The surface this binder covers on LolA, a Helicobacter outer membrane lipoprotein carrier protein, is built largely from β-strands and loops, with aliphatic and aromatic side chains lying among acidic ones. All structures and effects on binding described here are computed, and none has been measured.

The target sequence: MKKLCMILLLFSAFSFGQNQQEVWRNVKSIEADFTQEIKGEKGAIPVVYKGKLYAADNKVKWLYVAPLAKEVYLEKTQAYIYEPELKQVTIGNLKENVDFIQILKRVQKIGKDSYKTQIGDIAYYVIIKDSKPYELKYTDSIDNVITIRFESVKMNAKIDGSVFIFQPPDDVEYIDAS

The starting 70-residue minibinder: MELRAYKEDSTFYVEINGIRYGIDLEKFELKTVEDAENFLKEIFRKELPGASAFAIFLVKNLVKYLEEQE

In silico complex, binder last:
Amino acid sequence: MKKLCMILLLFSAFSFGQNQQEVWRNVKSIEADFTQEIKGEKGAIPVVYKGKLYAADNKVKWLYVAPLAKEVYLEKTQAYIYEPELKQVTIGNLKENVDFIQILKRVQKIGKDSYKTQIGDIAYYVIIKDSKPYELKYTDSIDNVITIRFESVKMNAKIDGSVFIFQPPDDVEYIDAS
Amino acid sequence: MELRAYKEDSTFYVEINGIRYGIDLEKFELKTVEDAENFLKEIFRKELPGASAFAIFLVKNLVKYLEEQE
Repeated sequence: MKKLCMILLLFSAFSFGQNQQEVWRNVKSIEADFTQEIKGEKGAIPVVYKGKLYAADNKVKWLYVAPLAKEVYLEKTQAYIYEPELKQVTIGNLKENVDFIQILKRVQKIGKDSYKTQIGDIAYYVIIKDSKPYELKYTDSIDNVITIRFESVKMNAKIDGSVFIFQPPDDVEYIDAS
Repeated sequence: MELRAYKEDSTFYVEINGIRYGIDLEKFELKTVEDAENFLKEIFRKELPGASAFAIFLVKNLVKYLEEQE
């Protein structure tokens, strides 16, 4: 009697998580404003970046405006990070093809509006409201607590493909971490 | 505004627009160029680079700093 009830409860919880993943099945693109709060070592004033996120066609761009301009381009397992004020491009290889839309499809429910996924050694906590990403939170590799809030989220809107084209000036320094 | 990179005690700092960001070199065992380069590669493999571009920023500047010391 009790063992059967335990099995049914576990099955219901599993089915509930799968239903949330179906909400994202038909998402083809996401465009959003974001703020990224970086809370570092004890007592330090958090740093807040602002920017725009573009995700479509297995490509992702994070466009940072302040405090330092950055353009992050992700496609397949390749990452380019362009910092125009430093005249630098950093190149890296991802362990797997991970784009923002795929992350939203991989999250599993852990509470009301709360979801979790693991990428490499890092756990990412996501809040989803009205079927849109609201917050992404994690602790990075150097122990900063990162909180990203999304606003003005547009899903399945047309995104001009030129957004994803990376063409730095000829005078940039390359830092190859691939 | 200028970027400044320097070491004070066991902490490496990057200063941008009057705001200072640090990384504990002893905690993360980052002494040599090779240490920092390997750590940078691991960040790309462990983290979502768009969301974690801050850690990448600090460590890549550490690589540059250590290269200039050689």

Each variant is compared with the incumbent, the best design so far. Binder residues are identified by position, while a letter joined to a number, such as I142, always means a target residue.

## Positions 48 and 54

What follows from L to V at position 48, a loop residue against the target's I103 and Y124, plus F to I at position 54, in the second helix against I38? Computed binding holds level, and the starting design stays. Valine shifts to V98 but keeps the backbone hydrogen bond to Y124, and isoleucine still meets I38. Smaller hydrophobic residues seem adequate here.

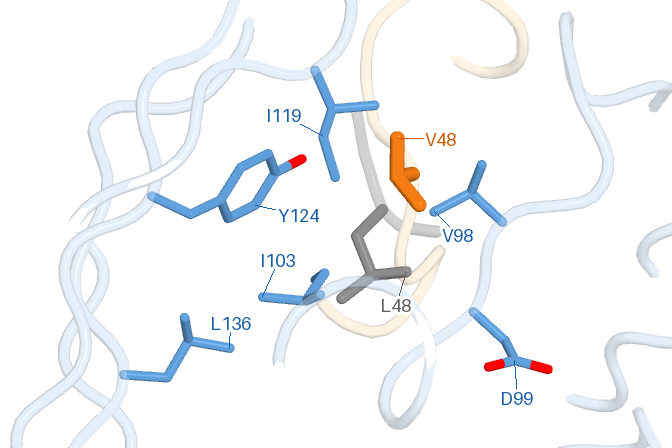
L to V at position 48 near V98, I103 and Y124, with the old side chain gray, the new one orange and target residues blue. Only one of the repeated predictions is pictured each time, with dashes for its possible hydrogen bonds; the text follows the consensus of the predictions, so the two can differ.

## Positions 50 and 55

Is there room for G to Y at position 50, whose backbone bonds to Y64, with A to V at position 55, against I142? Predicted binding barely moves, so neither is kept. Tyrosine reaches W62, V72, L74 and F100, and valine stays on I142. The contacts do not explain why this extra packing earns nothing.

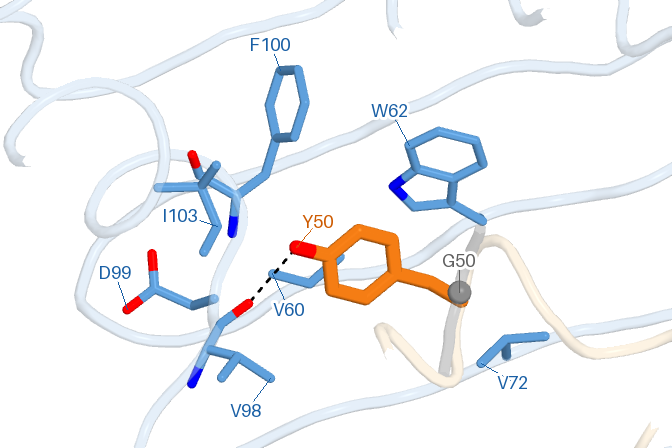
G to Y at position 50, with the target's W62, V72 and F100.

## Positions 55 and 60

How does the second helix take A to W at position 55, on I142, and K to W at position 60, which pairs with E83, bonds to Q88 and touches T90 and I175? The pair is predicted to diminish binding sharply and is dropped. The tryptophans meet only I142 and I175, respectively. Crowding or lost polar bonds could be responsible.

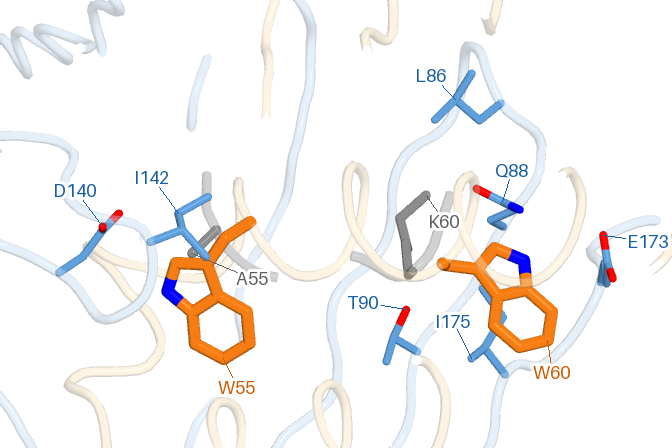
A to W at position 55 and K to W at position 60, with the target's Q88, I142 and I175.

## Position 55

What about A to F at position 55 alone, again beside I142? Computed binding goes far down, and alanine stays. The ring lies against S141 and I142, while position 58 loses I142. The likely problem is too much bulk between the helix and this target loop.

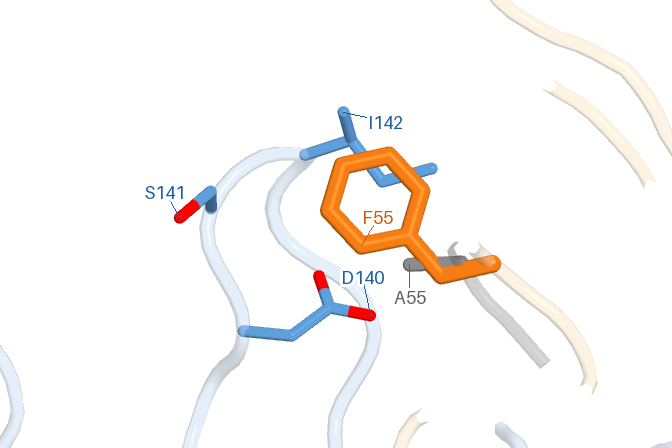
A to F at position 55, beside the target's D140, S141 and I142.

## Position 53

Does it matter if a residue that only grazes Y64, K70 and V72 grows, through A to I at position 53 in the second helix? Binding is predicted to stay much the same, and the incumbent stands. Isoleucine rests firmly on all three and on I81, so the space seems available, though filling it is not enough.

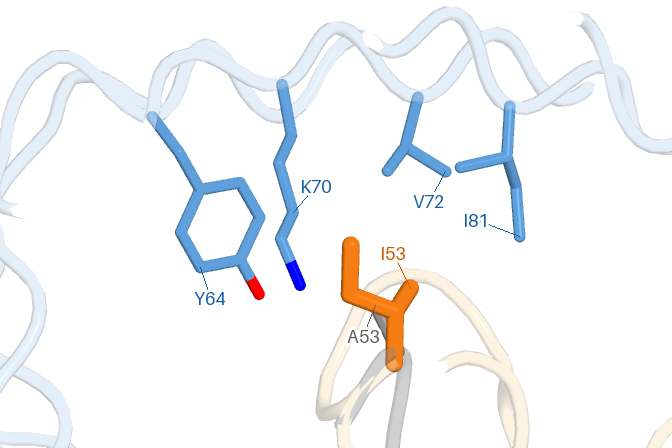
A to I at position 53, among the target's Y64, K70, V72 and I81.

## Positions 44 and 48

The first helix sets a ring against A79, I81, T90, G92 and A177. What comes of F to T there, at position 44, with L to F at position 48, beside I103 and Y124? This is expected to hurt badly and is discarded. Threonine retains only G92 and A177, while the new phenylalanine adds V98, D99 and F100. Uncovering the patch around I81 is a plausible cost, though neither mutation is isolated.

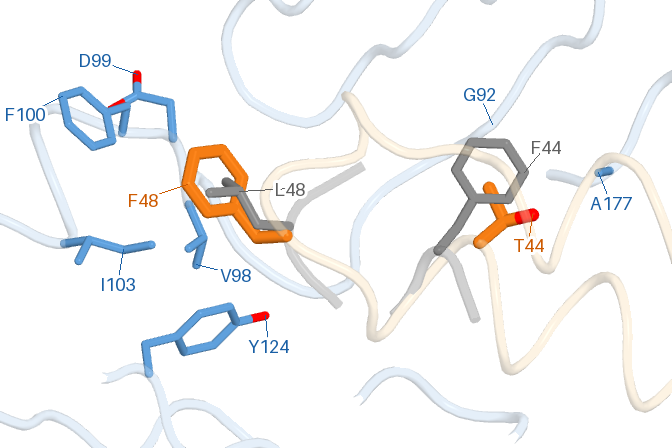
F to T at position 44 and L to F at position 48, with the target's G92, F100, Y124 and A177.

## Positions 17, 23, 37 and 53

Take N to K at position 17 and E to H at position 37, neither in steady contact, with I to V at position 23, on I142, and the lightly touching A to I at position 53. How do they combine? They are predicted to boost binding, and all four enter the incumbent.

Lysine forms a salt bridge with E85, bonds to P67's backbone and lies on L68. Histidine bonds to D176's backbone, valine keeps I142, and isoleucine packs as it did alone. Since it made no difference then, the new polar contacts may matter, plausibly because added positive charge and a removed acid suit these acidic spots.

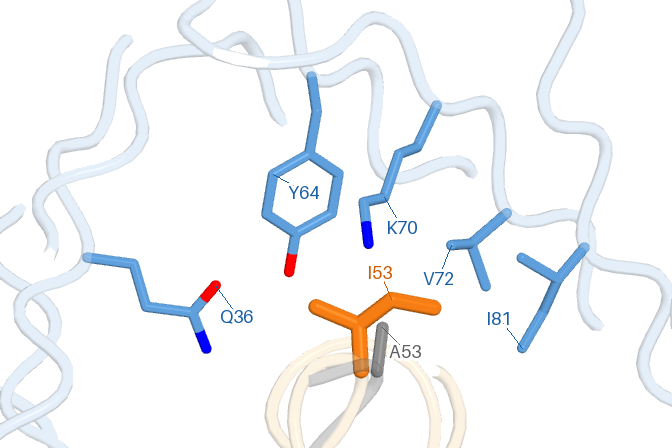
A to I at position 53, with the target's Y64, K70, V72 and I81.

## Positions 27, 37, 47 and 51

This variant makes K to Q at position 27, paired with D143; H to Y at position 37, bonded to D176; E to F at position 47, bonded to S141 near D140; and A to L at position 51, by Q36 and Y138. What is the net effect? Computed binding is about even, and none is retained.

Glutamine hydrogen-bonds to D143, tyrosine only brushes D176, and phenylalanine rests on I122 and S141. Leucine reaches W62, Y124, L136 and Y138. New packing may offset weakened polar contacts.

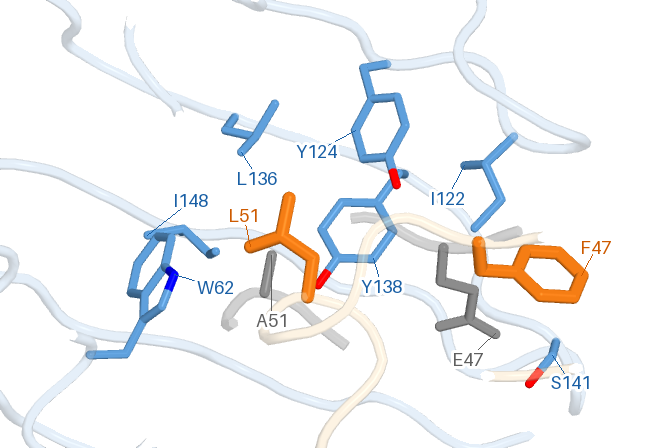
E to F at position 47 and A to L at position 51, with the target's W62, I122, Y138 and S141.

## Positions 45 and 51

What happens with R to H at position 45, in the first helix against K95, and A to H at position 51, in the loop by Q36 and Y138? Computed binding goes down steeply, so both are set aside. The first histidine keeps K95, while the second meets Q36, W62 and I148 and loses Y138. A polar ring may suit that greasy pocket poorly, but position 45 could share the blame.

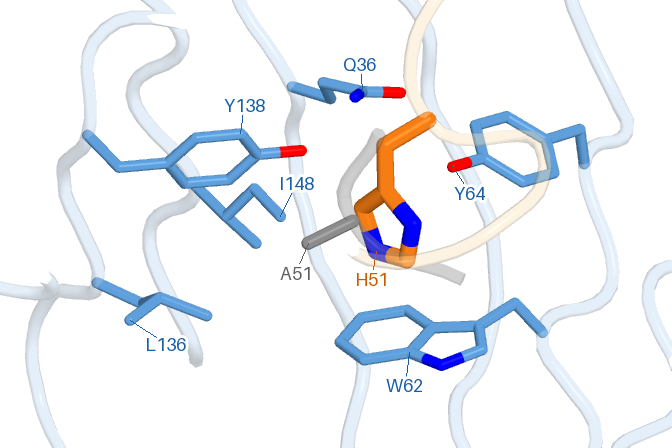
A to H at position 51, among the target's Q36, W62, Y138 and I148.

## Position 28

How much rides on F to H at position 28, a loop residue against I142 and D143? Predicted binding is essentially unchanged, and phenylalanine remains. Histidine keeps I142 and hydrogen-bonds to D143, suggesting that either ring serves at this partly polar spot.

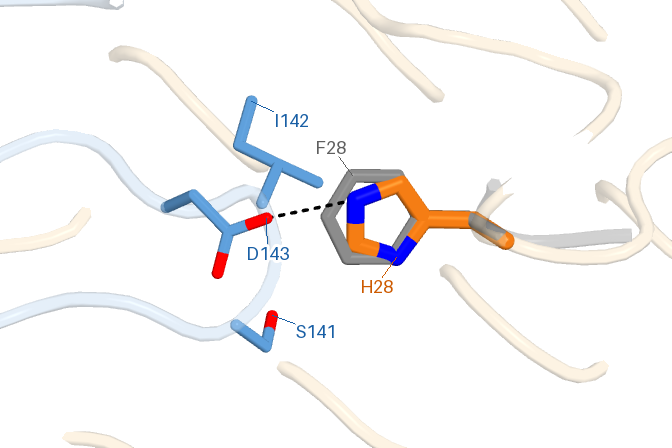
F to H at position 28, beside the target's I142 and D143.

## Positions 48, 51, 53 and 58

Consider L to K at position 48, on I103 and Y124; A to R at position 51, on Y138; I to Q at position 53, on Y64, K70, V72 and I81; and L to F at position 58, on I142. How does the interface respond? The set is expected to hurt greatly and is rejected. No reliable bound arrangement emerges, so new contacts are unknown. Burying charged and polar groups against hydrophobic surface is a possible cause.

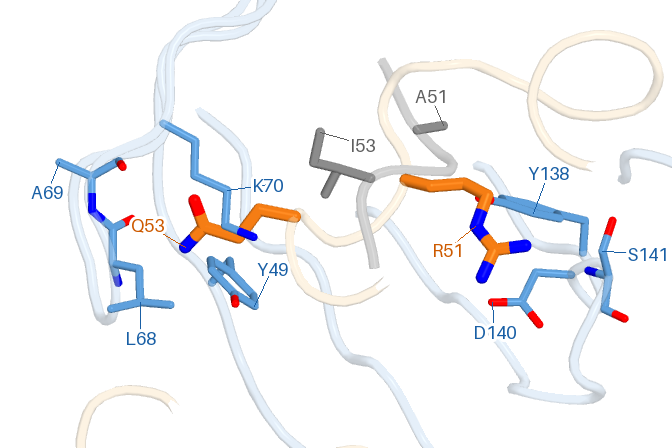
A to R at position 51 and I to Q at position 53, laid onto the incumbent's pose near the target's Y49, K70 and Y138.

## Position 54

What does one hydroxyl do, in F to Y at position 54, against I38 and N144? It is predicted to boost binding, and this variant becomes the incumbent. Tyrosine keeps both partners and adds V47 and I142, while position 53 gains Y49 and position 57 gains L86. The helix may sit more snugly, with a polar tip suited to the edge of a hydrophobic patch.

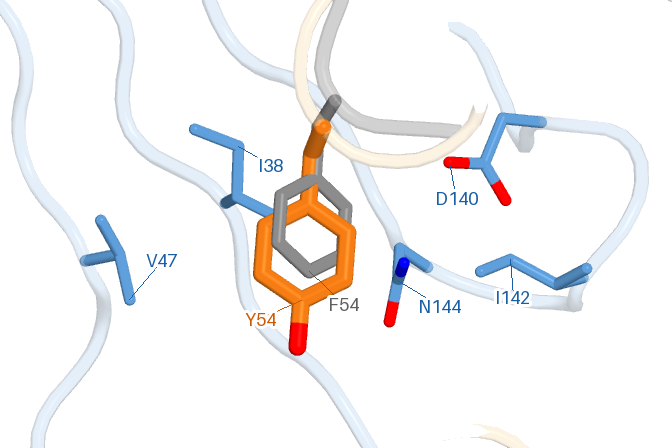
F to Y at position 54, with the target's I38, V47, I142 and N144.

## Positions 47 and 55

Where does E to F at position 47, by D140 and S141, lead when joined by A to H at position 55, on I142? Computed binding goes down a long way, and the incumbent holds. Phenylalanine moves to V72, L74 and L94, and histidine bonds to D140 and N144. Because the same phenylalanine was tolerated earlier, bulk at position 55 is the likelier cause.

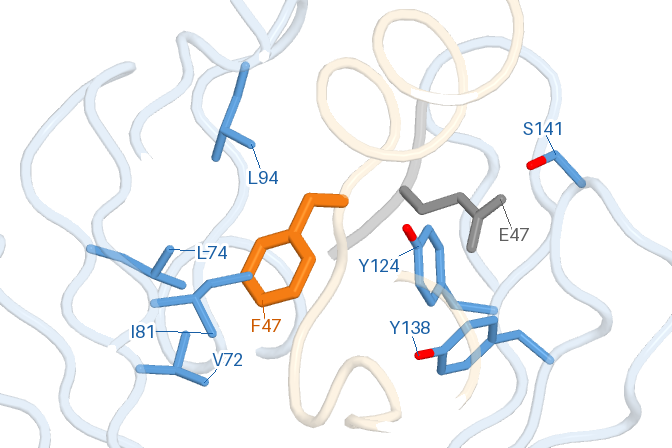
E to F at position 47, with the target's V72, L74, L94 and S141.

## Positions 22 and 51

What of G to Q at position 22, a strand residue with no steady contact, and A to I at position 51, against Y138? The pair is expected to help, and both are carried forward. Glutamine touches A44, and isoleucine reaches W62 and I148 while keeping its packing and backbone bond with Y138. Filling this pocket with a nonpolar side chain probably contributes, though the credit cannot be divided.

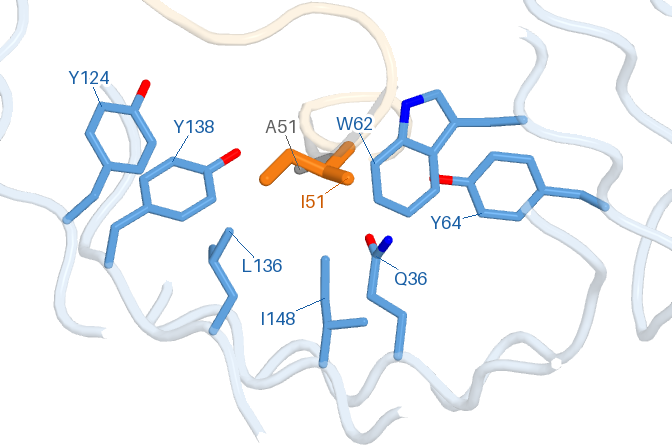
A to I at position 51, among the target's W62, Y138 and I148.

## Positions 45 and 60

How does the design fare with R to K at position 45, skimming N93 and K95, and K to L at position 60, which engages E83, Q88 and I175? Computed binding stays level, and neither is adopted. The new lysine lies on K95, and leucine keeps only I175. The salt bridge to E83 therefore seems dispensable, perhaps because position 64 picks up Q88.

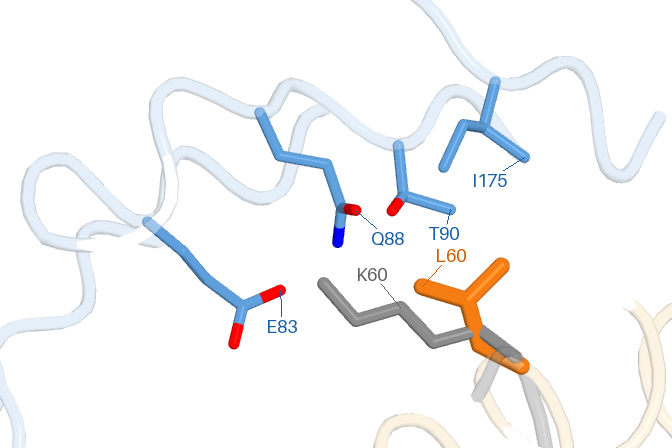
K to L at position 60, with the target's E83, Q88 and I175.

## Position 49

What changes with P to L at position 49, in the loop against A79 and L94? Predicted binding is much as before, so proline stays. Leucine instead meets I103, Y124 and L136, while position 48 leaves I103 for E96, V98 and I119. The loop appears to swap one set of mostly hydrophobic contacts for another.

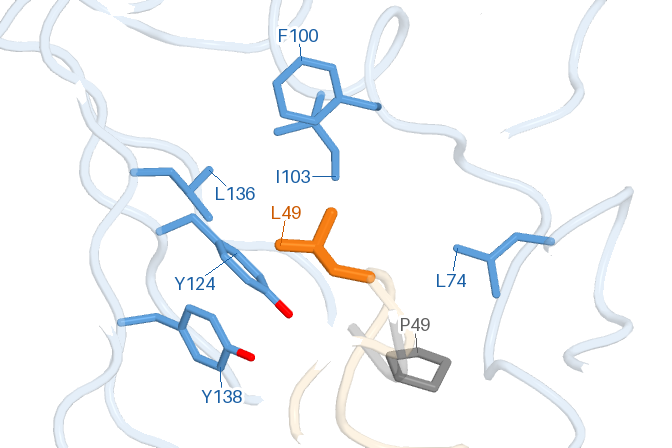
P to L at position 49, with the old binder laid onto the new pose near the target's I103, Y124 and L136.

## Positions 21, 44, 47 and 55

Here come Y to R at position 21, on V47 and Y49; F to Y at position 44, on the I81 patch; E to I at position 47, by I122, D140 and S141; and A to H at position 55, on I142. What results? They are predicted to diminish binding severely and are left behind. The complex is too uncertain to assign contacts. Bulk at position 55 is again a suspect, though any of the four could contribute.

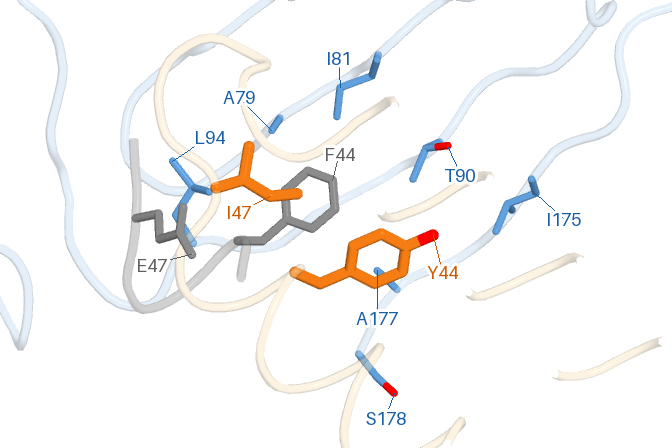
F to Y at position 44 and E to I at position 47, with the target's A79, I81, T90 and L94.

## Positions 27, 45, 55 and 60

What is the effect of K to G at position 27, paired with E41 and D143; R to H at position 45, near N93 and K95; A to S at position 55, on I142; and K to M at position 60, paired with E83? Computed binding goes down heavily, and the incumbent stays.

Glycine loses both salt bridges, and serine hardly reaches I142. Histidine bonds to N93's backbone, and methionine rests on Q88 and I175. A looser hold on the loop around I142 may be responsible, although histidine at position 45 also featured in an earlier large drop.

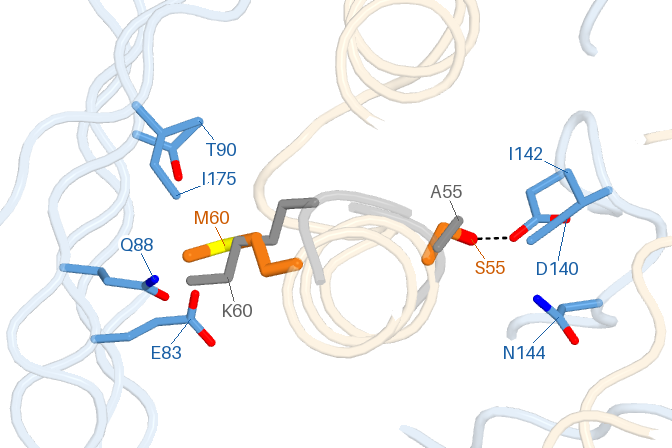
A to S at position 55 and K to M at position 60, with the target's Q88, I142 and I175.

## What the target favors

The best design overall is the variant that added glutamine at position 22 and isoleucine at position 51. It also carries lysine at 17, valine at 23, histidine at 37, isoleucine at 53 and tyrosine at 54. Its modelled interface is confident, and it is predicted to bind far better than the start.

Its sequence: MELRAYKEDSTFYVEIKGIRYQVDLEKFELKTVEDAHNFLKEIFRKELPGISIYAIFLVKNLVKYLEEQE

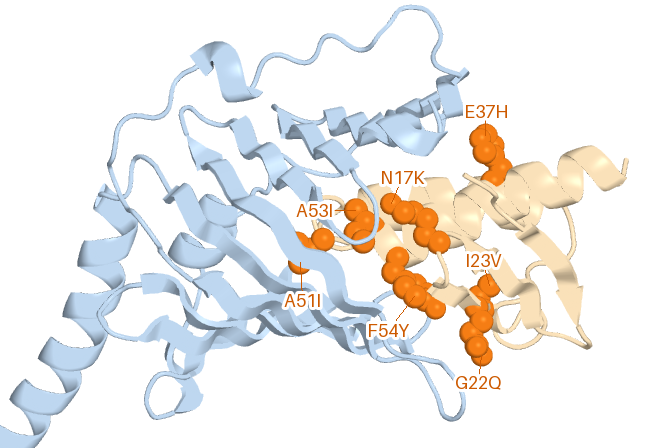
The final complex, with the target pale blue, the binder pale orange and side chains that differ from the start as orange spheres.

The predictions favor a hydrophobic center at binder positions 44 to 55: phenylalanine at 44 over I81, nonpolar residues at 48 and 49, an aliphatic side chain at 51 by W62 and Y138, and another at 53. The clearest single preferences are tyrosine at 54 and a small nonpolar residue at 55, facing I142. Around this center, the favored design sets lysines at 17 and 27 against the target's acids, while positions 28 and 60 allow some substitution.

The predictions argue against rings at 55. Less certainly, since these mutations came in groups, they disfavor shrinking 44, histidine at 45, glycine at 27, serine at 55, and polar or charged side chains at 48, 51 and 53. Extra contact alone often leaves computed binding unchanged.